# Tuning a helical minibinder against a pilus biosynthesis Q family protein

How do you grip a surface made mostly of loops? Loops leave backbone groups exposed, and a binder that displaces their water has to offer well-placed hydrogen bonds in return, while also covering the nonpolar patches between them. That was the problem posed by this toxin co-regulated pilus biosynthesis Q family protein from Xanthomonadales. The structures here were all computed, so read every binding effect as a prediction, not a measurement.

Target sequence (possibly a single domain): MNRYDDTPTEIPLAVPYAYYAAPMDGTLKVMLTRWSSDTGMKLSYRLRSDFTLPKAASQIHTSEARDAASQLSAIYAPQGIAVVIEGPQIIVEEVSHITAPSVPGATPPNAQASAPTPAKPATPDTK

Starting 65-residue binder: PSPELESEFWDEREKVMPIIAKAVKRYFKERGIEGEGREDRMRDYQNERQQIAFSELWRRLLARQ

The binder laid two helices across the site. Each design was built on the best one so far, the baseline, and compared with it.

## Design 1: positions 44 and 47

With D to S at position 44 and N to H at position 47, predicted binding weakened sharply, and no reliable complex emerged. On helix 2, binder D44 and N47 had both hydrogen bonded to the target's D50 backbone, and N47 also to T52. A shorter serine and a bulkier ring may have spoiled that geometry.

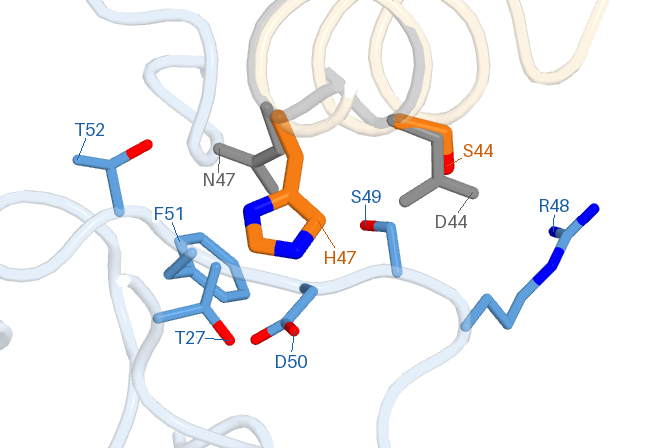
N47H and D44S overlaid on the earlier pose near target S49, D50 and T52, with old side chains gray, new ones orange and target residues blue. Only one of the repeated predictions is pictured each time, with dashes for its possible hydrogen bonds; the text follows the consensus of the predictions, so the two can differ.

## Design 2: positions 44 and 58

Per the model, D to P at position 44 plus W to Y at position 58 probably impaired recognition. Binder position 44 lost its hold on target S49 and D50, and proline tends to distort helices. The smaller ring at 58 kept target M24 but lost P23. Binder W10 picked up target A22, apparently too little compensation.

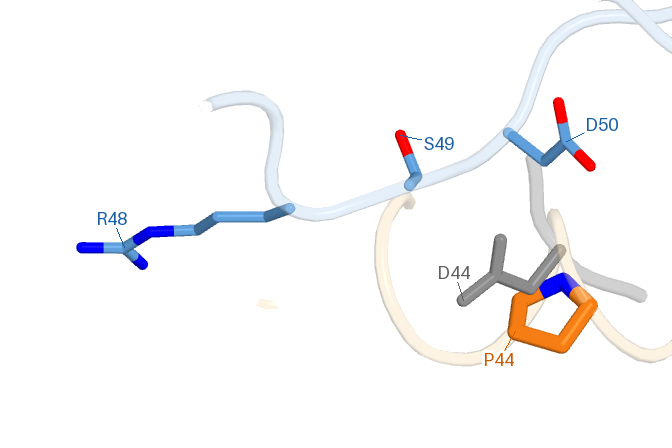
D44P beside target R48, S49 and D50.

## Design 3: positions 14 and 47

Swapping E to D at position 14 and N to M at position 47 left a much weaker predicted binder, with no dependable placement. On helix 1, binder E14 had reached the target's K55 backbone, and aspartate is one carbon shorter. Methionine cannot reproduce the hydrogen bonds of binder N47. Either could have been responsible.

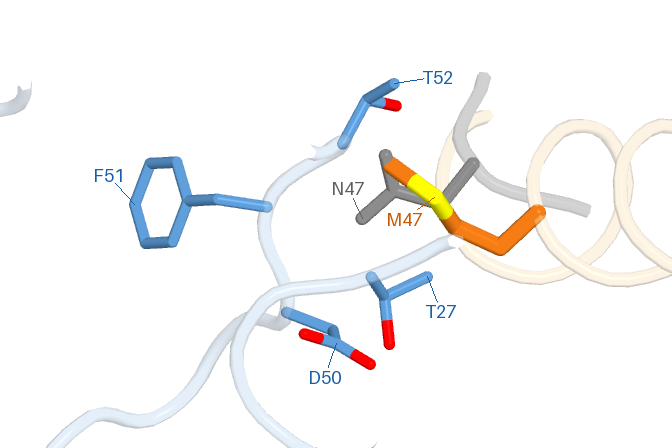
N47M among target T27, D50, F51 and T52.

## Design 4: positions 44 and 51

Judged against the baseline, D to Q at position 44 with Q to N at position 51 made little predicted difference, and neither was kept. Binder Q44 only grazed target S49, without the bond to D50, and binder N51 let go of target G26 and T27. Binder R13 gained a bond to the target's G26 backbone. The lost contacts were apparently expendable, or offset by that gain.

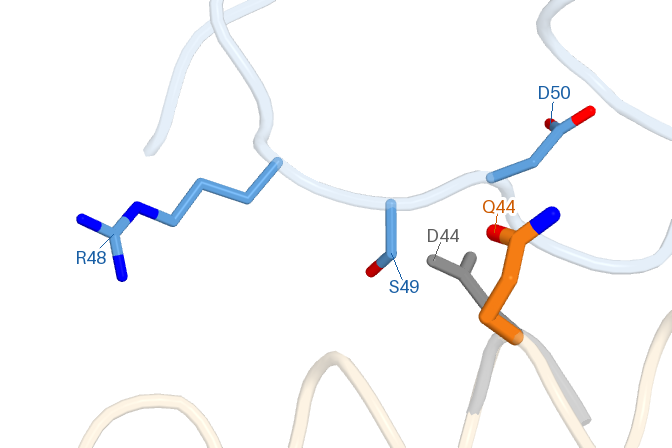
Close-up of D44Q with target R48, S49 and D50.

## Design 5: positions 13 and 46

R to I at position 13 and Q to R at position 46, versus the baseline: far weaker in the prediction. The binder found no convincing pose. Its R13 had hydrogen bonded to the backbone of target P23 and L53, which an isoleucine side chain cannot do. Binder Q46 had no lasting contact, making position 13 the likelier cause.

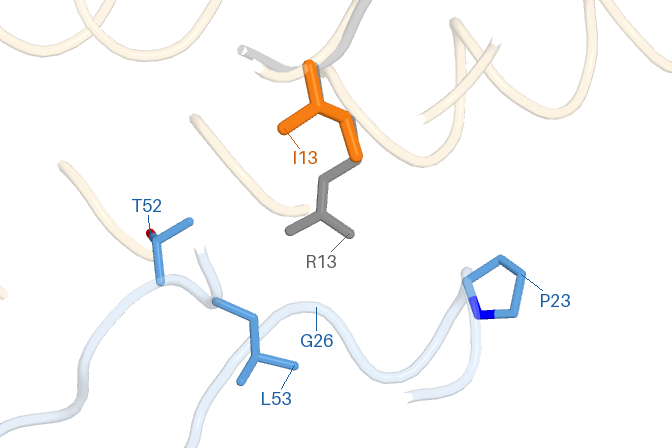
R13I superimposed on the earlier pose near target P23, G26, T52 and L53.

## Design 6: positions 10 and 51

For W to H at position 10 and Q to L at position 51, the computed call was much weaker binding, without a trustworthy complex. Binder W10 had spread across target A21, L53, P54, K55 and S58, a patch that the smaller, more polar histidine would probably cover poorly. Leucine also removed the amide that had bonded to target G26.

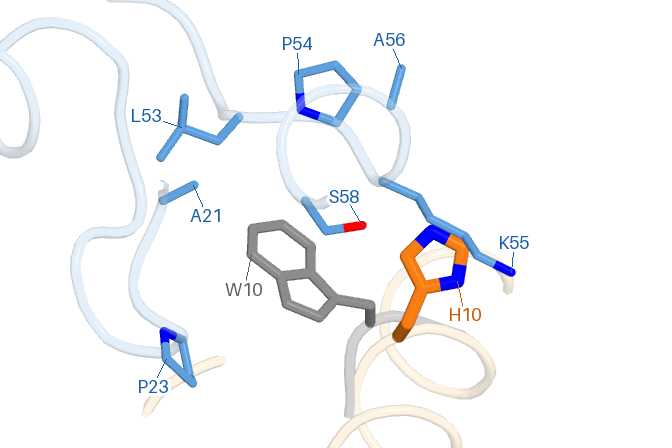
W10H placed on the earlier pose by target A21, L53, P54, K55 and S58.

## Design 7: positions 5 and 6

According to the model, L to A at position 5 with E to I at position 6 probably enhanced recognition, and this became the baseline. Binder position 5 stayed off the target. Position 6 rested against target P23 before and after, but isoleucine plausibly suited that nonpolar ring better than a charged glutamate. Binder Q51 lost its bond to target G26 and its packing on T27, again suggesting these were dispensable.

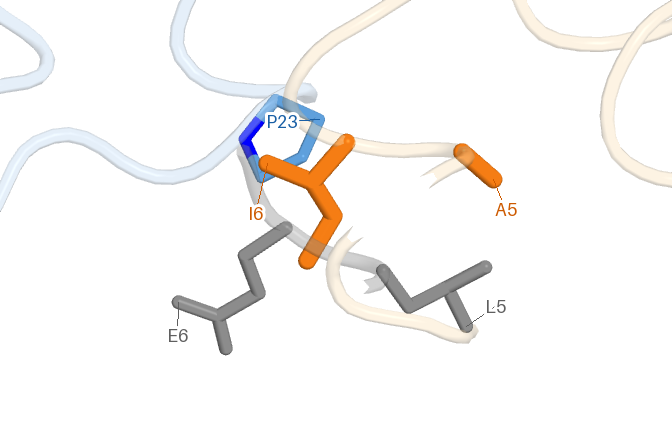
E6I and L5A, shown with target P23.

## Design 8: positions 7 and 16

Changing S to A at position 7 and V to L at position 16 gave a stronger predicted binder, and both joined the baseline. Neither position steadily touched the target before or after, and binder F54 lost contact with target T52, so the contacts did not explain the gain. Alanine and leucine favor helices more than serine and valine do, which may have steadied helix 1.

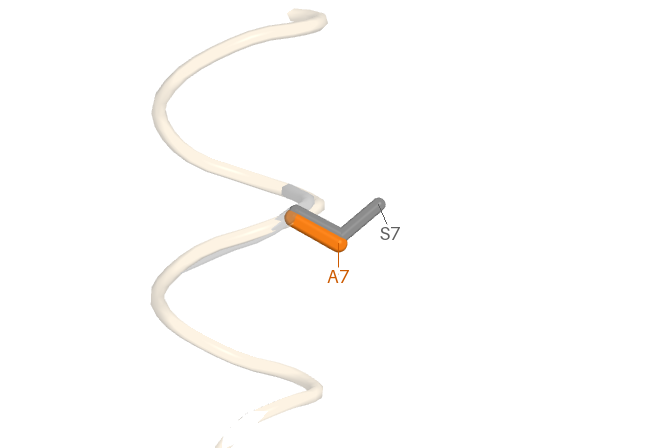
S7A with the old binder laid onto the new pose, and no target residue near enough to draw.

## Design 9: positions 10 and 43

Against the new baseline, W to F at position 10 and R to H at position 43 greatly diminished predicted binding and left the pose uncertain. Phenylalanine offered less surface than binder W10. Binder R43 had hydrogen bonded to target S49 while lying along D50 and F51, a span probably too long for histidine.

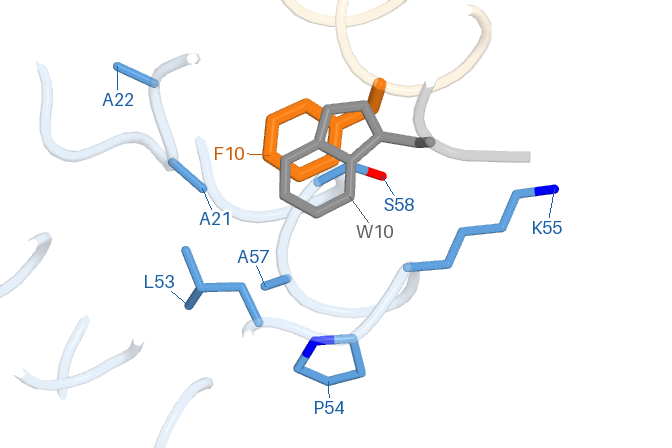
W10F near target A21, L53, P54, K55 and S58.

## Design 10: positions 13 and 14

R to K at position 13 with E to N at position 14 came out far weaker in the model, with no credible docking. Binder R13 had been bridging the backbone of target G26 and L53. Lysine kept the charge but lacked arginine's broad fan of hydrogen bond donors, while asparagine may have fallen short of target K55.

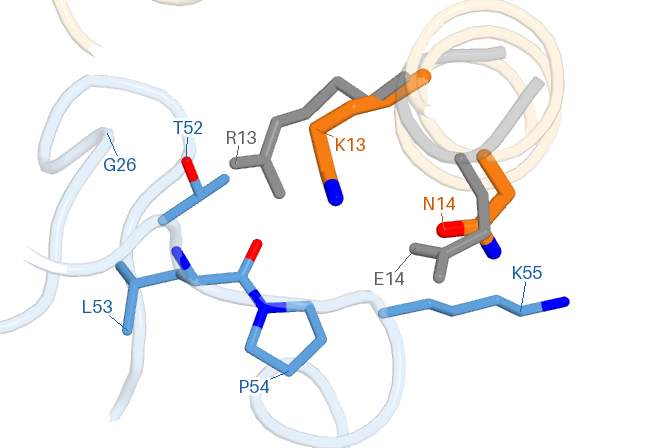
R13K and E14N overlaid on the earlier pose near target G26, L53 and K55.

## Design 11: positions 11 and 50

With D to Y at position 11 and Q to Y at position 50, predicted binding fell steeply, and no arrangement was reliable. Binder D11 had formed a salt bridge with target K55, and binder Q50 a hydrogen bond with target T52. The tyrosines removed the charge pairing and may have crowded both spots.

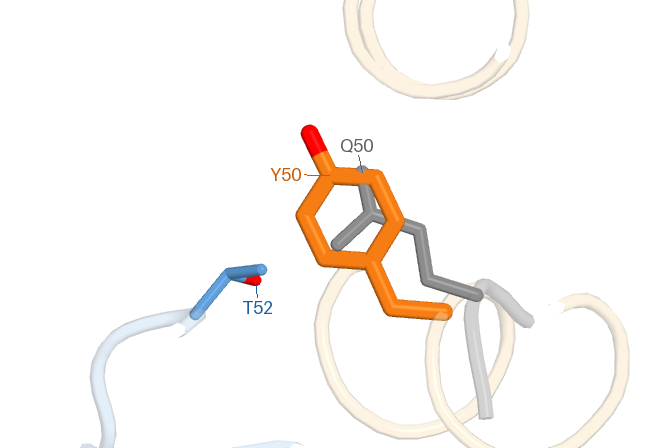
Q50Y superimposed on the earlier pose beside target T52.

## Design 12: positions 13 and 43

Per the model, R to Y at position 13 plus R to K at position 43 probably impaired recognition severely. The complex was unresolved. A rigid phenol seemed unlikely to bridge target G26 and L53, and lysine may not have matched arginine's fit along target S49, D50 and F51.

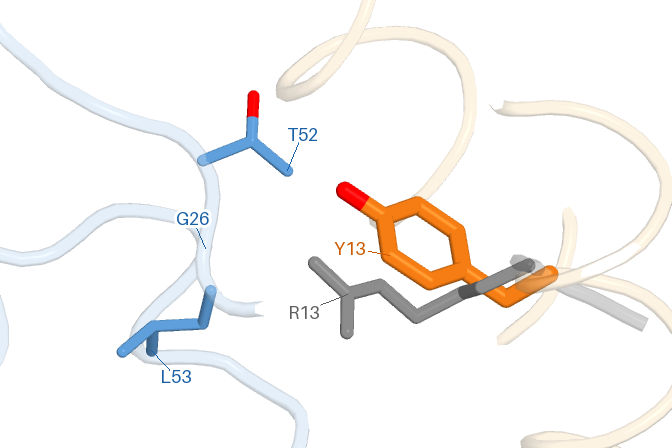
R13Y placed on the earlier pose near target G26, T52 and L53.

## Design 13: positions 36 and 51

Swapping E to K at position 36 and Q to I at position 51 produced a far weaker predicted binder with no clear docking. The old contacts did not explain this: binder E36 sat in a loop without steady target contact, and binder Q51 only brushed target G26 and T27. The charge reversal or the branched side chain might have disturbed the binder itself.

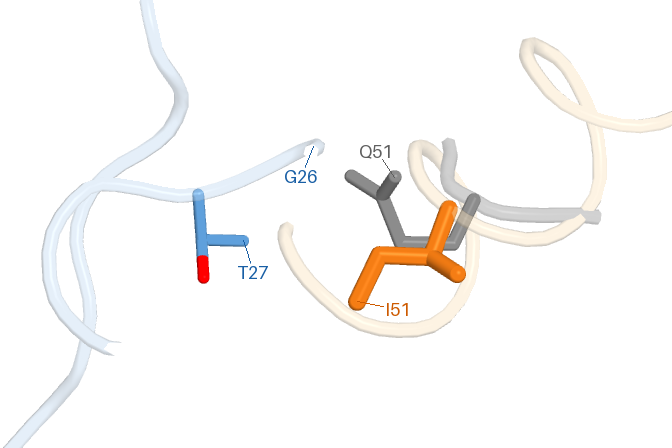
Q51I overlaid on the earlier pose by target G26 and T27.

## Design 14: positions 13 and 40

Judged against the baseline, R to Y at position 13 with D to H at position 40 greatly reduced predicted binding, leaving no dependable pose. Binder D40 had made a salt bridge to target R48 and a hydrogen bond to S49, and histidine lacked its negative charge. With the arginine also gone, the cost of changing D40 could not be separated out.

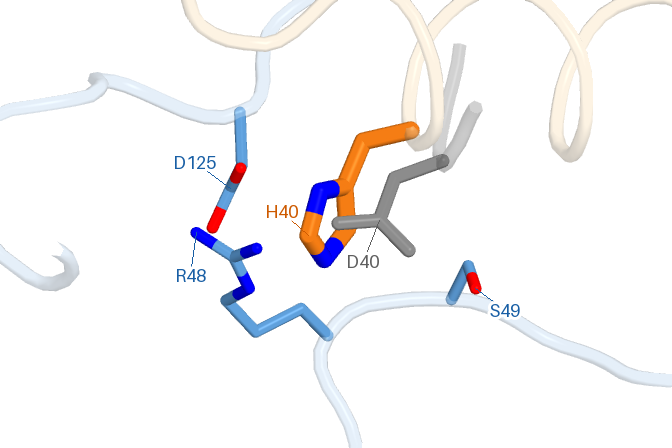
D40H superimposed on the earlier pose near target R48 and S49.

## Design 15: positions 13 and 36

R to Q at position 13 and E to P at position 36, versus the baseline: predicted to be far weaker. The pose shifted. Binder Q13 kept the bond to target L53 and touched P54, but missed G26, while binder P36 stayed off the target. Binder E14 traded its backbone bond to target K55 for a salt bridge, and binder D40 lost its polar links to target R48 and S49. New contacts from binder D44 to target S49 and binder Q51 to target T27 apparently did not compensate.

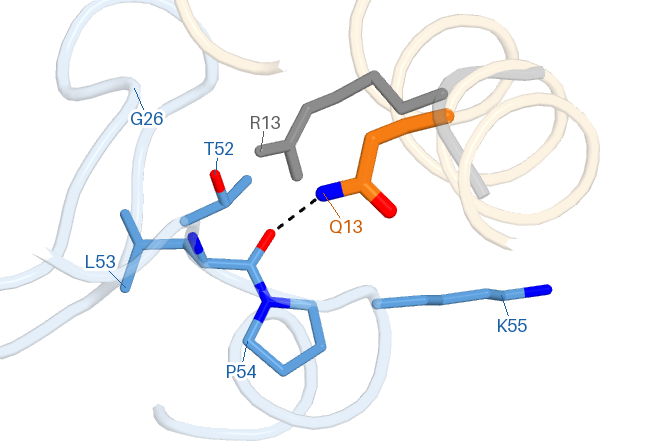
R13Q among target G26, T52, L53, P54 and K55.

## Design 16: positions 14 and 41

For E to L at position 14 and R to Y at position 41, the computed call was much weaker binding, with no settled placement. Leucine might still have packed against target K55, but its side chain could not hydrogen bond to that backbone. Binder R41 had no regular target contact, which pointed toward position 14.

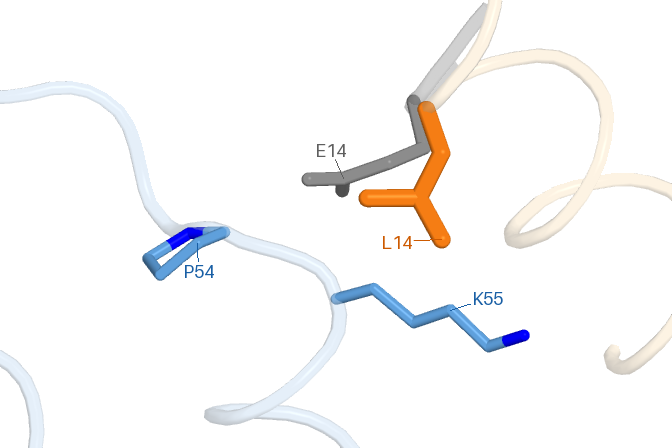
E14L placed on the earlier pose beside target P54 and K55.

## Design 17: positions 14 and 41

In the model, E to R at position 14 with R to E at position 41 probably damaged recognition badly, and no believable complex formed. Arginine replaced a hydrogen bond acceptor with donors and put positive charge beside target K55. An indirect effect from binder position 41 remained possible.

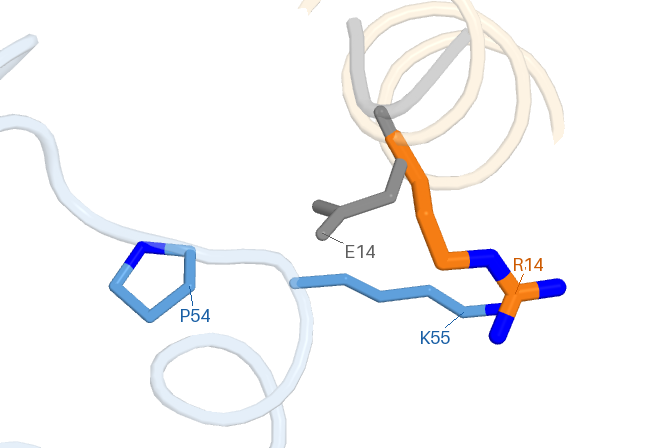
E14R next to target P54 and K55.

## Design 18: positions 44 and 55

Changing D to N at position 44 and S to A at position 55 left a weaker predicted binder. Yet binder N44 kept its contacts with target S49 and D50 and added a bond to the R48 backbone, while binder A55 newly grazed target M24. The contacts did not account for the drop, though losing a negative charge near target R48 may have contributed.

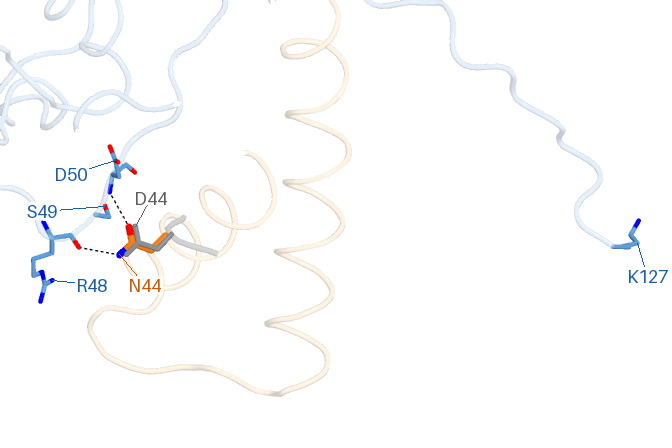
D44N with target R48, S49 and D50.

## What this target wants

Design 8 was the best overall, with far better predicted binding than the start and a confidently modeled interface. It carried L to A at position 5, E to I at 6, S to A at 7 and V to L at 16.

Final sequence: PSPEAIAEFWDEREKLMPIIAKAVKRYFKERGIEGEGREDRMRDYQNERQQIAFSELWRRLLARQ

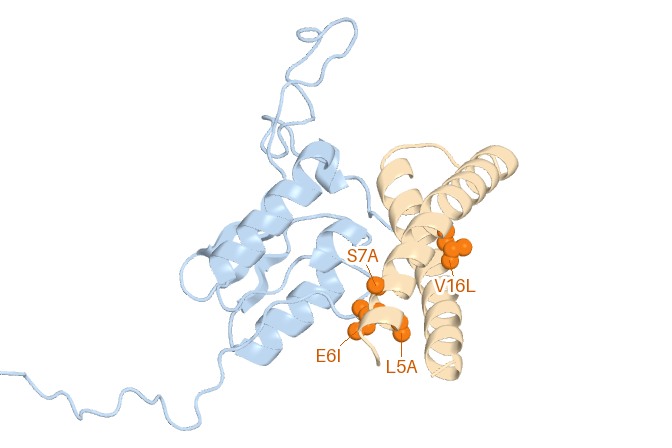
The final complex, with the target pale blue, the binder pale orange and the changed side chains as orange spheres.

Because changes came in pairs, preferences at single positions are inferences. On binder helix 1, the predictions favored a large aromatic at W10, the backbone-bridging arginine at R13, and acidic D11 and E14 facing target K55. On helix 2, they favored acidic D40 against target R48, the long R43 along target S49 to F51, and the amides of N47 and Q50 at target T52, with N47 also reaching the D50 backbone. Binder positions 44 and 51 tolerated one pair of polar replacements, without benefit.

The predictions also favored nonpolar cover for target P23, supplied by binder I6, F9 and W58, and helix-friendly residues away from the interface. They argued against shrinking binder W10, putting proline in a helix, or replacing the side chains that bond to the target's backbone at binder positions 13, 14 and 47, even with close chemical relatives.